# Nanobody substitutions at the RelE interface

The target is the addiction module toxin RelE: MKRVWGIQESDFFEKKFSRFRKKNKGIDQLLLDNLDTYFNTLKSGSLPINIKAGFIHSEPNGIKAIDQKGRKGEGMGTPKEARLYIFPDTETFILHLITVGDKNSQTPDIKDCISFVTDLQKNKGV

The starting nanobody, numbered sequentially along its chain, is: QVQLQESGGGLVQAGGSLRLSCAASGTNFSLRALGWYRQAPGKERELVAGISIGGRTKYADSVKGRFTISRDNAKNTVYLQMNSLKPEDTAVYYCAVSVGGGWRSASDYDYWGQGTQVTVSS

Predicted starting complex, target first:
Amino acid sequence: MKRVWGIQESDFFEKKFSRFRKKNKGIDQLLLDNLDTYFNTLKSGSLPINIKAGFIHSEPNGIKAIDQKGRKGEGMGTPKEARLYIFPDTETFILHLITVGDKNSQTPDIKDCISFVTDLQKNKGV
Amino acid sequence: QVQLQESGGGLVQAGGSLRLSCAASGTNFSLRALGWYRQAPGKERELVAGISIGGRTKYADSVKGRFTISRDNAKNTVYLQMNSLKPEDTAVYYCAVSVGGGWRSASDYDYWGQGTQVTVSS
Repeated sequence: MKRVWGIQESDFFEKKFSRFRKKNKGIDQLLLDNLDTYFNTLKSGSLPINIKAGFIHSEPNGIKAIDQKGRKGEGMGTPKEARLYIFPDTETFILHLITVGDKNSQTPDIKDCISFVTDLQKNKGV
Repeated sequence: QVQLQESGGGLVQAGGSLRLSCAASGTNFSLRALGWYRQAPGKERELVAGISIGGRTKYADSVKGRFTISRDNAKNTVYLQMNSLKPEDTAVYYCAVSVGGGWRSASDYDYWGQGTQVTVSS
């Protein structure tokens, strides 16, 4: 049976992204365009470990971060090192959108992502 | 250039059904939140239904159980199935797209359609 990848945002993603957009107009679209590229590659059958691009960063626990590299306007008035954090769960075939941030928030963002993935794995036993 | 076009509106008797469609050009609905809003004469525009990036839905209390929002990303289209229509549902219906994925309020939506009139007679 072929599995089809779905997508699901975390309970707090839209609030975080809404705040991010207010400070980072234009960058928000670039992040989502790169995410769209990633998701389409995932849906074509590529394993997450095999998906490589300059806009993808690997983090602990299978977490990935998407930035704006390779898009028109990436350097123009930009926040430094904006990151959209995702988790491609190969057990459920769900791409989770976890949170978004910049350079100043990377450490707490990654901690939040690790907690999210850990909690997700605990709930699979229900 | 993003353009949204609603269709499927019209005149229908109370108790009837309509299906609204909204097609987009200049953007795609993948990784976007989508919504339907309506505005009756003399009233503020109000949320009817929204659908998140991941397919979570929300509805105005006045339409729960009667209206269903859905999306077909391959066709770049969002739908509103409207059943058991009442005269109170008479309004211009607008589709809307949120680029950033927020879908809680009208201010989250970046692009709006021109609207389609729905008129429900008794």

All structures and binding effects described here are computed predictions, not measurements.

## CDR1

Q: The binder's Ala33 has no steady contact with the target. What is the predicted verdict on A33K?

A: Very unfavorable: much weaker binding. No reliable pose emerges, so contacts cannot explain the result. A long, charged side chain may not fit here.

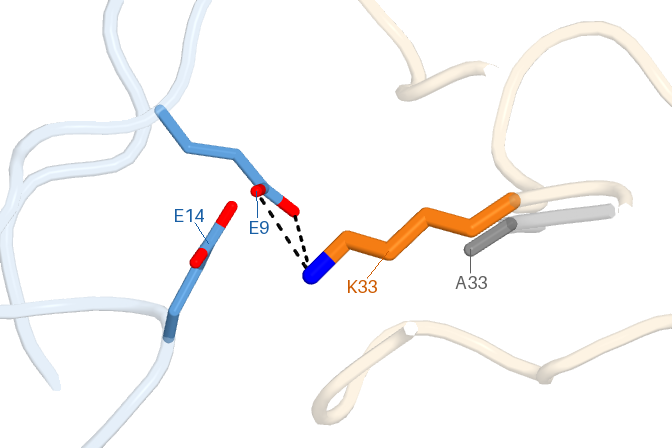
A33K near target Glu9 and Glu14, with the old side chain gray, the new one orange and target residues blue. In every panel, a dashed line is a polar contact in that particular model; the text goes by what most predictions agree on, which may be fewer bonds.

Q: The binder's Ser30 grazes target Asp36. Is predicted binding diminished in the S30D variant?

A: No, it is enhanced, and this variant becomes the parent sequence. Asp30 packs against target Phe39 and forms a salt bridge with Lys43, probably helping to anchor CDR1 on that helix. Binder Asn28 and Leu31 also gain contacts there, although Val99 loses its packing on target Gln29.

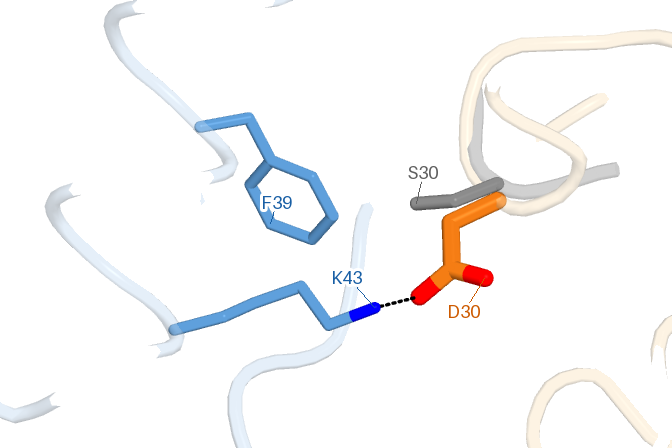
S30D with target Phe39 and Lys43, the old binder laid onto the new pose.

## CDR2 and the target's strands

Q: Binder Ile53 packs against target Ile7 and Leu97, while binder Arg104 packs and pairs with target Glu14. After I53V and R104G, is binding predicted to be more or less avid?

A: Less avid. Val53 keeps Ile7 but misses Leu97, and Gly104 has no charge to pair with Glu14. Either loss could be responsible.

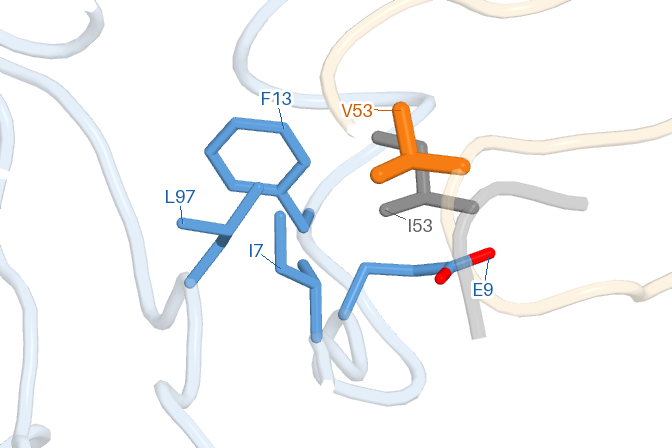
I53V with target Ile7, Glu9, Phe13 and Leu97.

Q: Beside the binder's Ile53, its Gly54 makes a backbone hydrogen bond to target Glu9. Should I expect I53F with G54N to boost binding?

A: No, expect a steep decline. No dependable pose is found. Both side chains grow and may crowd the target's strand, but their effects cannot be separated.

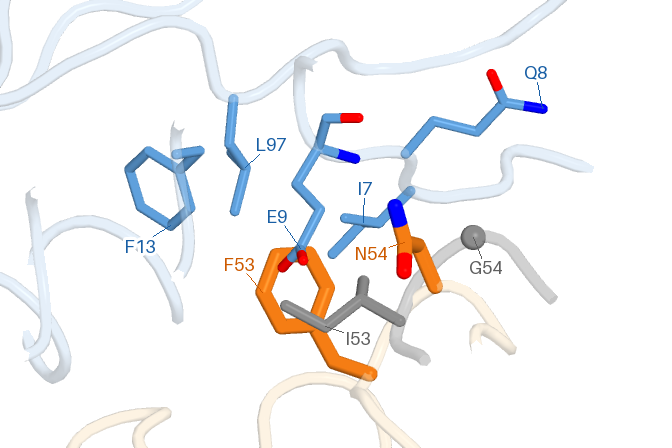
I53F and G54N with target Ile7, Gln8, Glu9, Phe13 and Leu97.

Q: What is the predicted verdict on G54M alone, at that same backbone contact with target Glu9?

A: Strongly unfavorable, again without a reliable pose. Both variants that replace Gly54 fare badly, suggesting that this close approach leaves little room for a side chain.

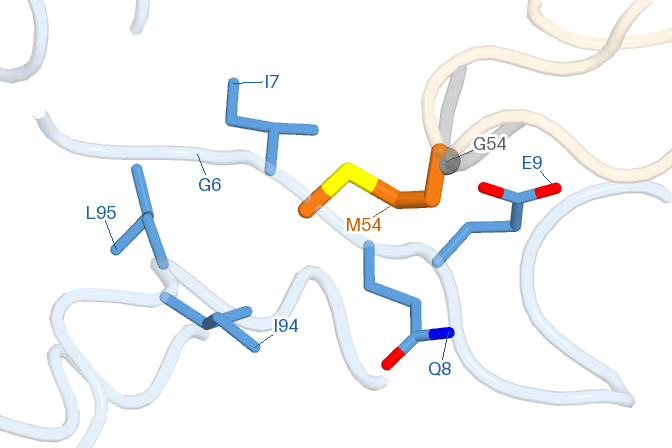
G54M laid onto the parent's pose, near target Ile7, Gln8, Glu9, Ile94 and Leu95.

Q: Binder Ile53 rests on target Ile7 and Leu97, and binder Asp108 lies near the like-charged target Glu14. Is modelled binding diminished by I53Y with D108K?

A: Yes, greatly, and the pose is uncertain. Lysine might in principle suit Glu14, but any benefit is hidden. An aromatic ring may be too bulky at 53, though neither substitution is isolated.

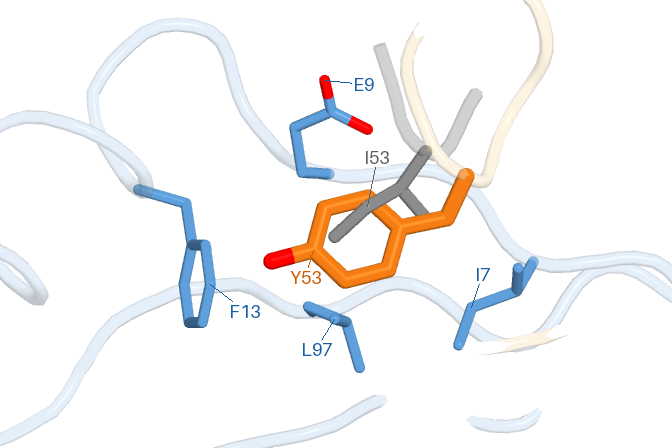
I53Y with target Ile7, Glu9, Phe13 and Leu97.

## CDR3 and the neighboring loops

Q: Binder Gly100 lightly touches target Phe13, Phe17 and Arg21. After G100F, is predicted binding more or less avid?

A: Less avid, it seems. Phe100 packs against target Phe17, Arg21, Asp28, Gln29 and Leu32, while binder Ile53 loses target Leu97. The added packing brings no benefit, perhaps because the loop needs glycine's small size or flexibility.

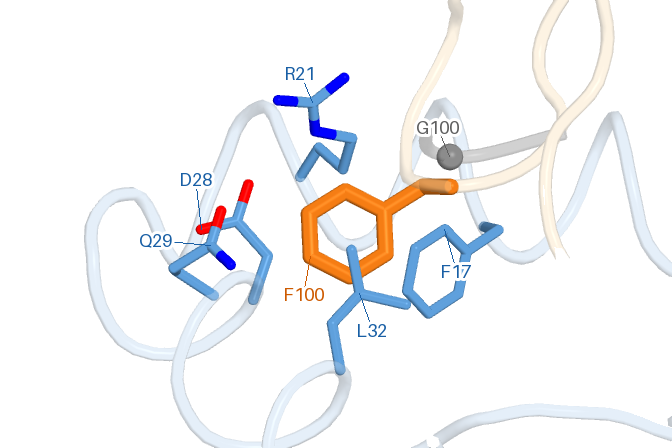
G100F with target Phe17, Arg21, Asp28, Gln29 and Leu32.

Q: Binder Asn28 packs on target Asp36 and hydrogen-bonds to Asn40. Binder Arg56 forms salt bridges with target Glu9 and Asp11, also packing on Glu9 and bonding to its backbone. Should I expect N28R with R56K to boost binding?

A: No, expect a large decline. Arg28 finds no steady partner. Lys56 keeps the backbone bond and the Asp11 bridge but loses the Glu9 bridge and packing. The pose shifts and CDR1 sheds other contacts. Lysine may not replace arginine's broad charged group, but either substitution could be the cause.

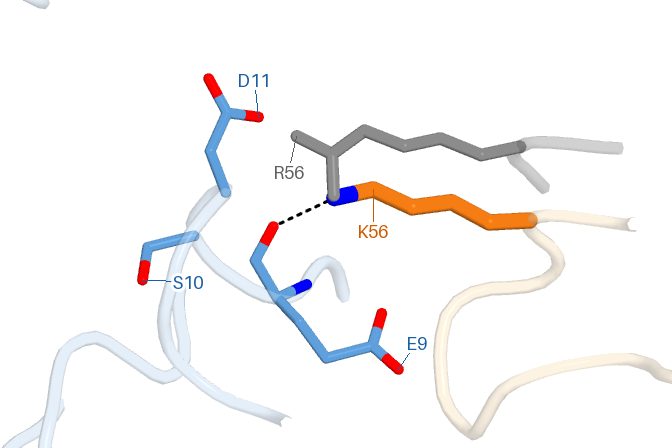
R56K with target Glu9, Ser10 and Asp11.

Q: Binder Asp30 meets target Phe39 and Lys43, and binder Gly102 skims target Glu14. What is the predicted verdict on D30E with G102L?

A: Unfavorable: weaker binding. Glu30 retains the packing and salt bridge, and Leu102 packs against target Glu14, Phe17 and Ser18. Binder Ile53 loses target Leu97, but the contacts offer no clear explanation.

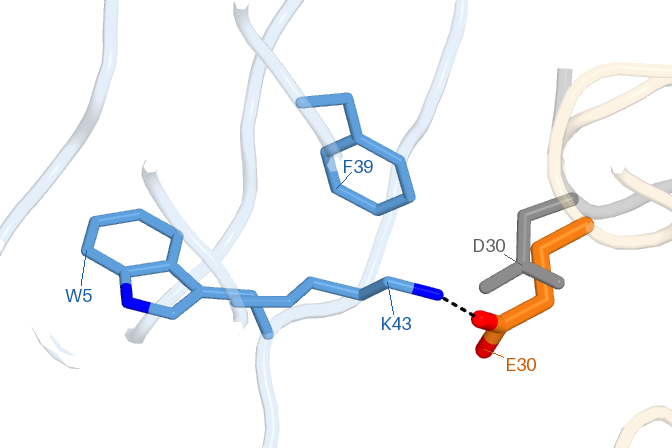
D30E with target Trp5, Phe39 and Lys43.

Q: Binder Trp103 packs against target Glu14 and hydrogen-bonds to it. Is predicted binding diminished in the W103F variant?

A: No, it is about the same, and the parent sequence stays. Phe103 still packs against Glu14 and makes a backbone hydrogen bond to it, so either ring seems adequate. Binder Ile53 loses target Leu97 here too, suggesting that this loss alone need not be costly.

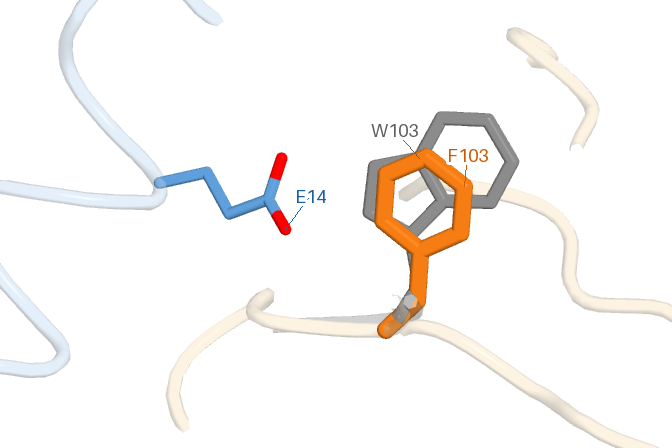
W103F with target Glu14.

Q: Binder Gly100 grazes target Phe13, Phe17 and Arg21, and binder Arg104 pairs with target Glu14. After G100Y and R104Y, is modelled binding more or less avid?

A: Far less avid. Tyr100 packs against target Phe17 and Leu32, but Tyr104 has no steady contact. Bulk at 100 and the missing salt bridge may both contribute.

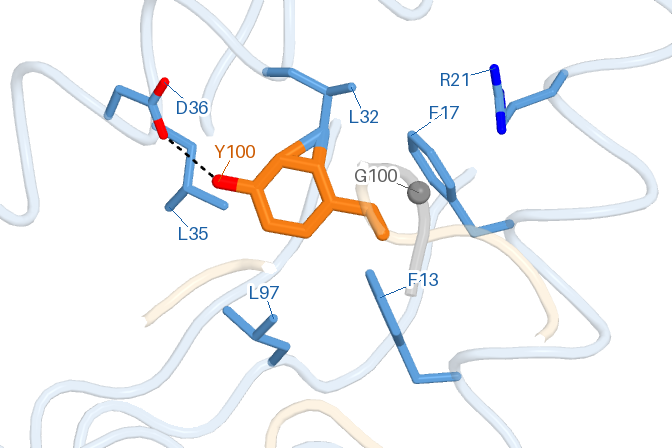
G100Y with target Phe13, Phe17, Arg21, Leu32, Leu35, Asp36 and Leu97.

## Around the central helices and the adjoining strand

Q: Binder Leu34 has no steady target contact, and binder Val99 just brushes target Arg21 and Leu32. Should I expect L34F with V99L to boost binding?

A: Yes, a boost is predicted, and this variant becomes the parent sequence. Phe34 makes no steady contact either, and Leu99 only brushes target Arg21, Gln29 and Leu32. Binder Asp108 gains a hydrogen bond to target Ser18, while binder Asn28 and Arg56 each lose a contact. The benefit may be indirect, through loop positioning, and cannot be assigned to one substitution.

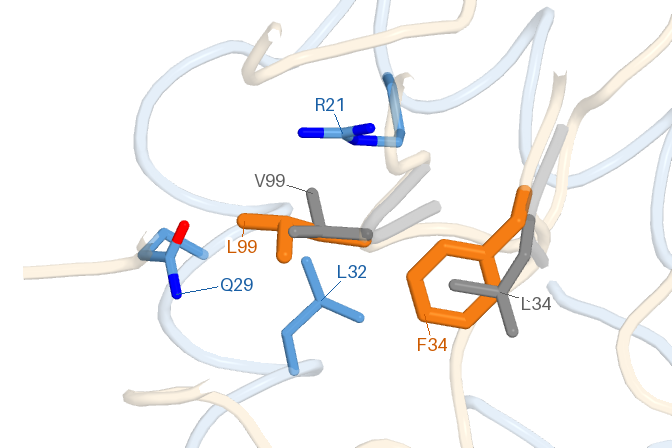
V99L and L34F with target Arg21, Gln29 and Leu32.

Q: Binder Arg56 engages target Glu9, Asp11 and the Ser10 backbone, while binder Gly100 lightly touches target Phe13, Phe17, Arg21 and Leu32. What is the predicted verdict on R56S with G100T?

A: Very unfavorable. Thr100 packs and hydrogen-bonds with target Arg21, but Ser56 hardly reaches Glu9. Losing both salt bridges is a plausible cause, though replacing Gly100 may also hurt.

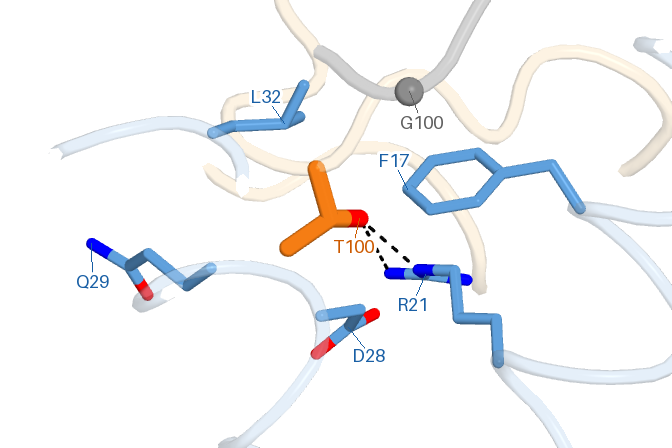
G100T with target Phe17, Arg21, Asp28, Gln29 and Leu32.

Q: Binder Leu31 packs against target Ile7, Leu35, Asp36 and Phe39, while binder Leu99 brushes target Arg21, Gln29 and Leu32. Is predicted binding diminished by L31G with L99F?

A: Yes, sharply. Gly31 only grazes Ile7 and Phe39, and Phe99 adds no firm contact. Emptying a largely hydrophobic patch is the likelier cause, although it is not tested alone.

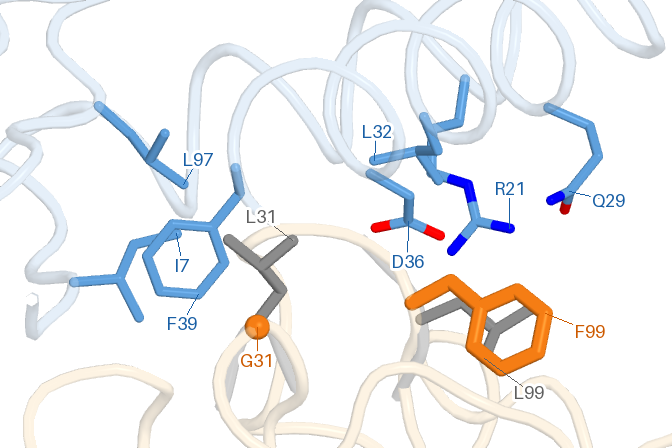
L31G and L99F with target Ile7, Arg21, Gln29, Leu32, Asp36, Phe39 and Leu97.

Q: Binder Ser52 hydrogen-bonds to target Glu9, and binder Ile53 packs against target Ile7 and Leu97. After S52M and I53L, is predicted binding more or less avid?

A: Much less avid. Met52 packs on Glu9 without the hydrogen bond, and Leu53 leaves Leu97 to lie against target Ile7, Gln8 and Glu9. Binder Gly54 and Arg56 also lose their hold on Glu9, so the pair probably disrupts that polar network.

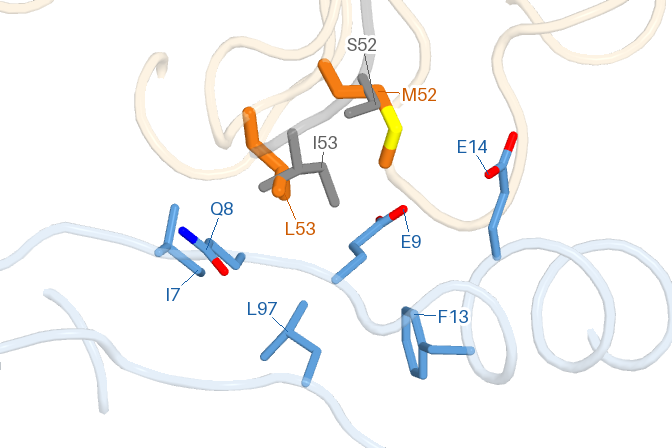
I53L and S52M with target Ile7, Gln8, Glu9, Phe13, Glu14 and Leu97.

Q: Binder Asp108 hydrogen-bonds to target Ser18. Should I expect D108T to boost binding?

A: No, expect a decline. Thr108 makes only glancing contact with Ser18. Binder Asn28 and Arg56 regain contacts, but these apparently do not offset the lost hydrogen bond.

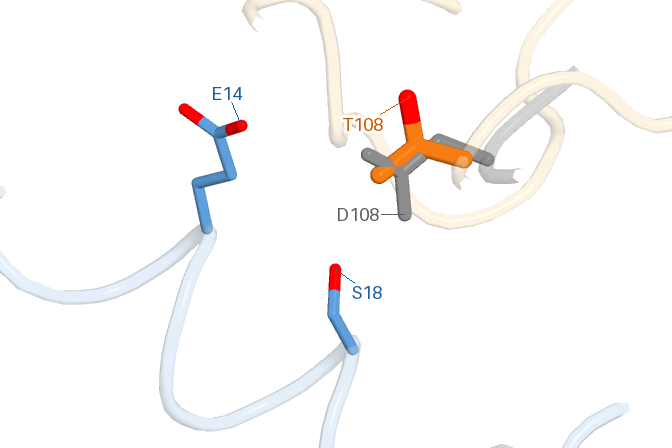
D108T with target Glu14 and Ser18.

Q: Binder Gly101 skims target Glu14. What is the predicted verdict on G101V?

A: Strongly unfavorable. Val101 packs against target Phe13, Phe17 and Leu32, but binder Asp108 loses its bond to target Ser18. A branched side chain may force the loop out of its preferred shape.

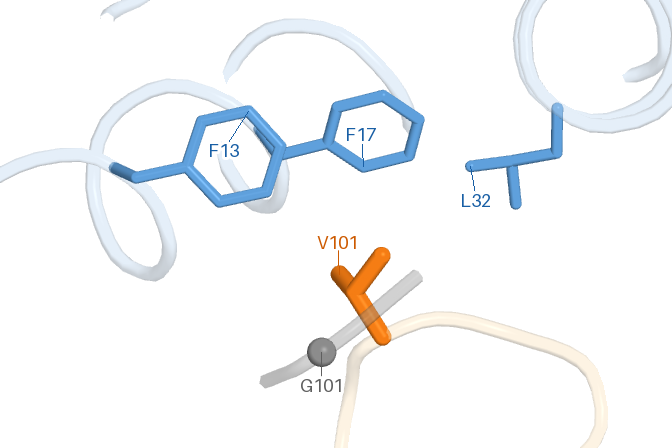
G101V with target Phe13, Phe17 and Leu32.

## What RelE wants from a binder

The best design carries S30D, L34F and V99L. It is predicted to bind far better than the starting nanobody, with a confidently modelled interface.

Its sequence is: QVQLQESGGGLVQAGGSLRLSCAASGTNFDLRAFGWYRQAPGKERELVAGISIGGRTKYADSVKGRFTISRDNAKNTVYLQMNSLKPEDTAVYYCAVSLGGGWRSASDYDYWGQGTQVTVSS

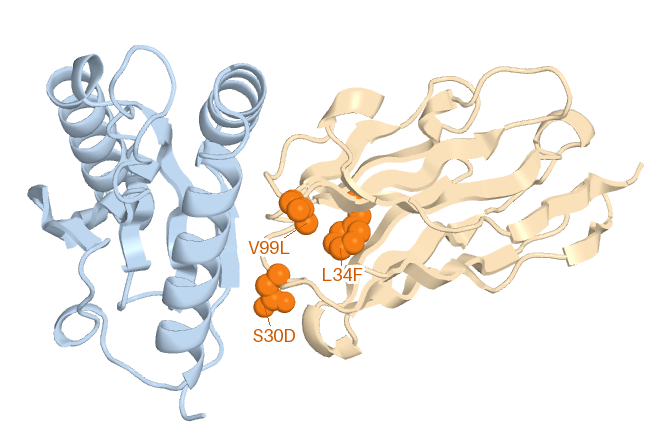
The whole final complex, with the target pale blue, the binder pale orange and side chains that differ from the start as orange spheres.

In CDR1, the predictions favor a hydrophobic Leu31 against target Ile7, Leu35 and Phe39. Binder Asn28 bonds to target Asn40, and binder Arg32 pairs with target Asp36. Aspartate suits position 30, where it packs on target Phe39, although its salt bridge to Lys43 does not persist in the final model.

In CDR2, they favor a small hydrogen-bonding Ser52, a side-chain-free Gly54 and a positively charged Arg56 around target Glu9 and Asp11. Binder Ile53 supplies aliphatic packing on target Ile7 and Leu97.

In CDR3, they favor an aromatic ring at 103 and arginine at 104 against target Glu14, with aspartates at 108 and 110 facing target Ser18 and Arg21. Binder Phe34 and Leu99 are favored as a pair despite little direct contact.

The predictions argue against lysine at binder position 33, crowding CDR2, giving up the arginine salt bridges, and replacing the glycines at 100 to 102. Every variant that adds a side chain in that stretch gains packing yet is predicted to bind more weakly.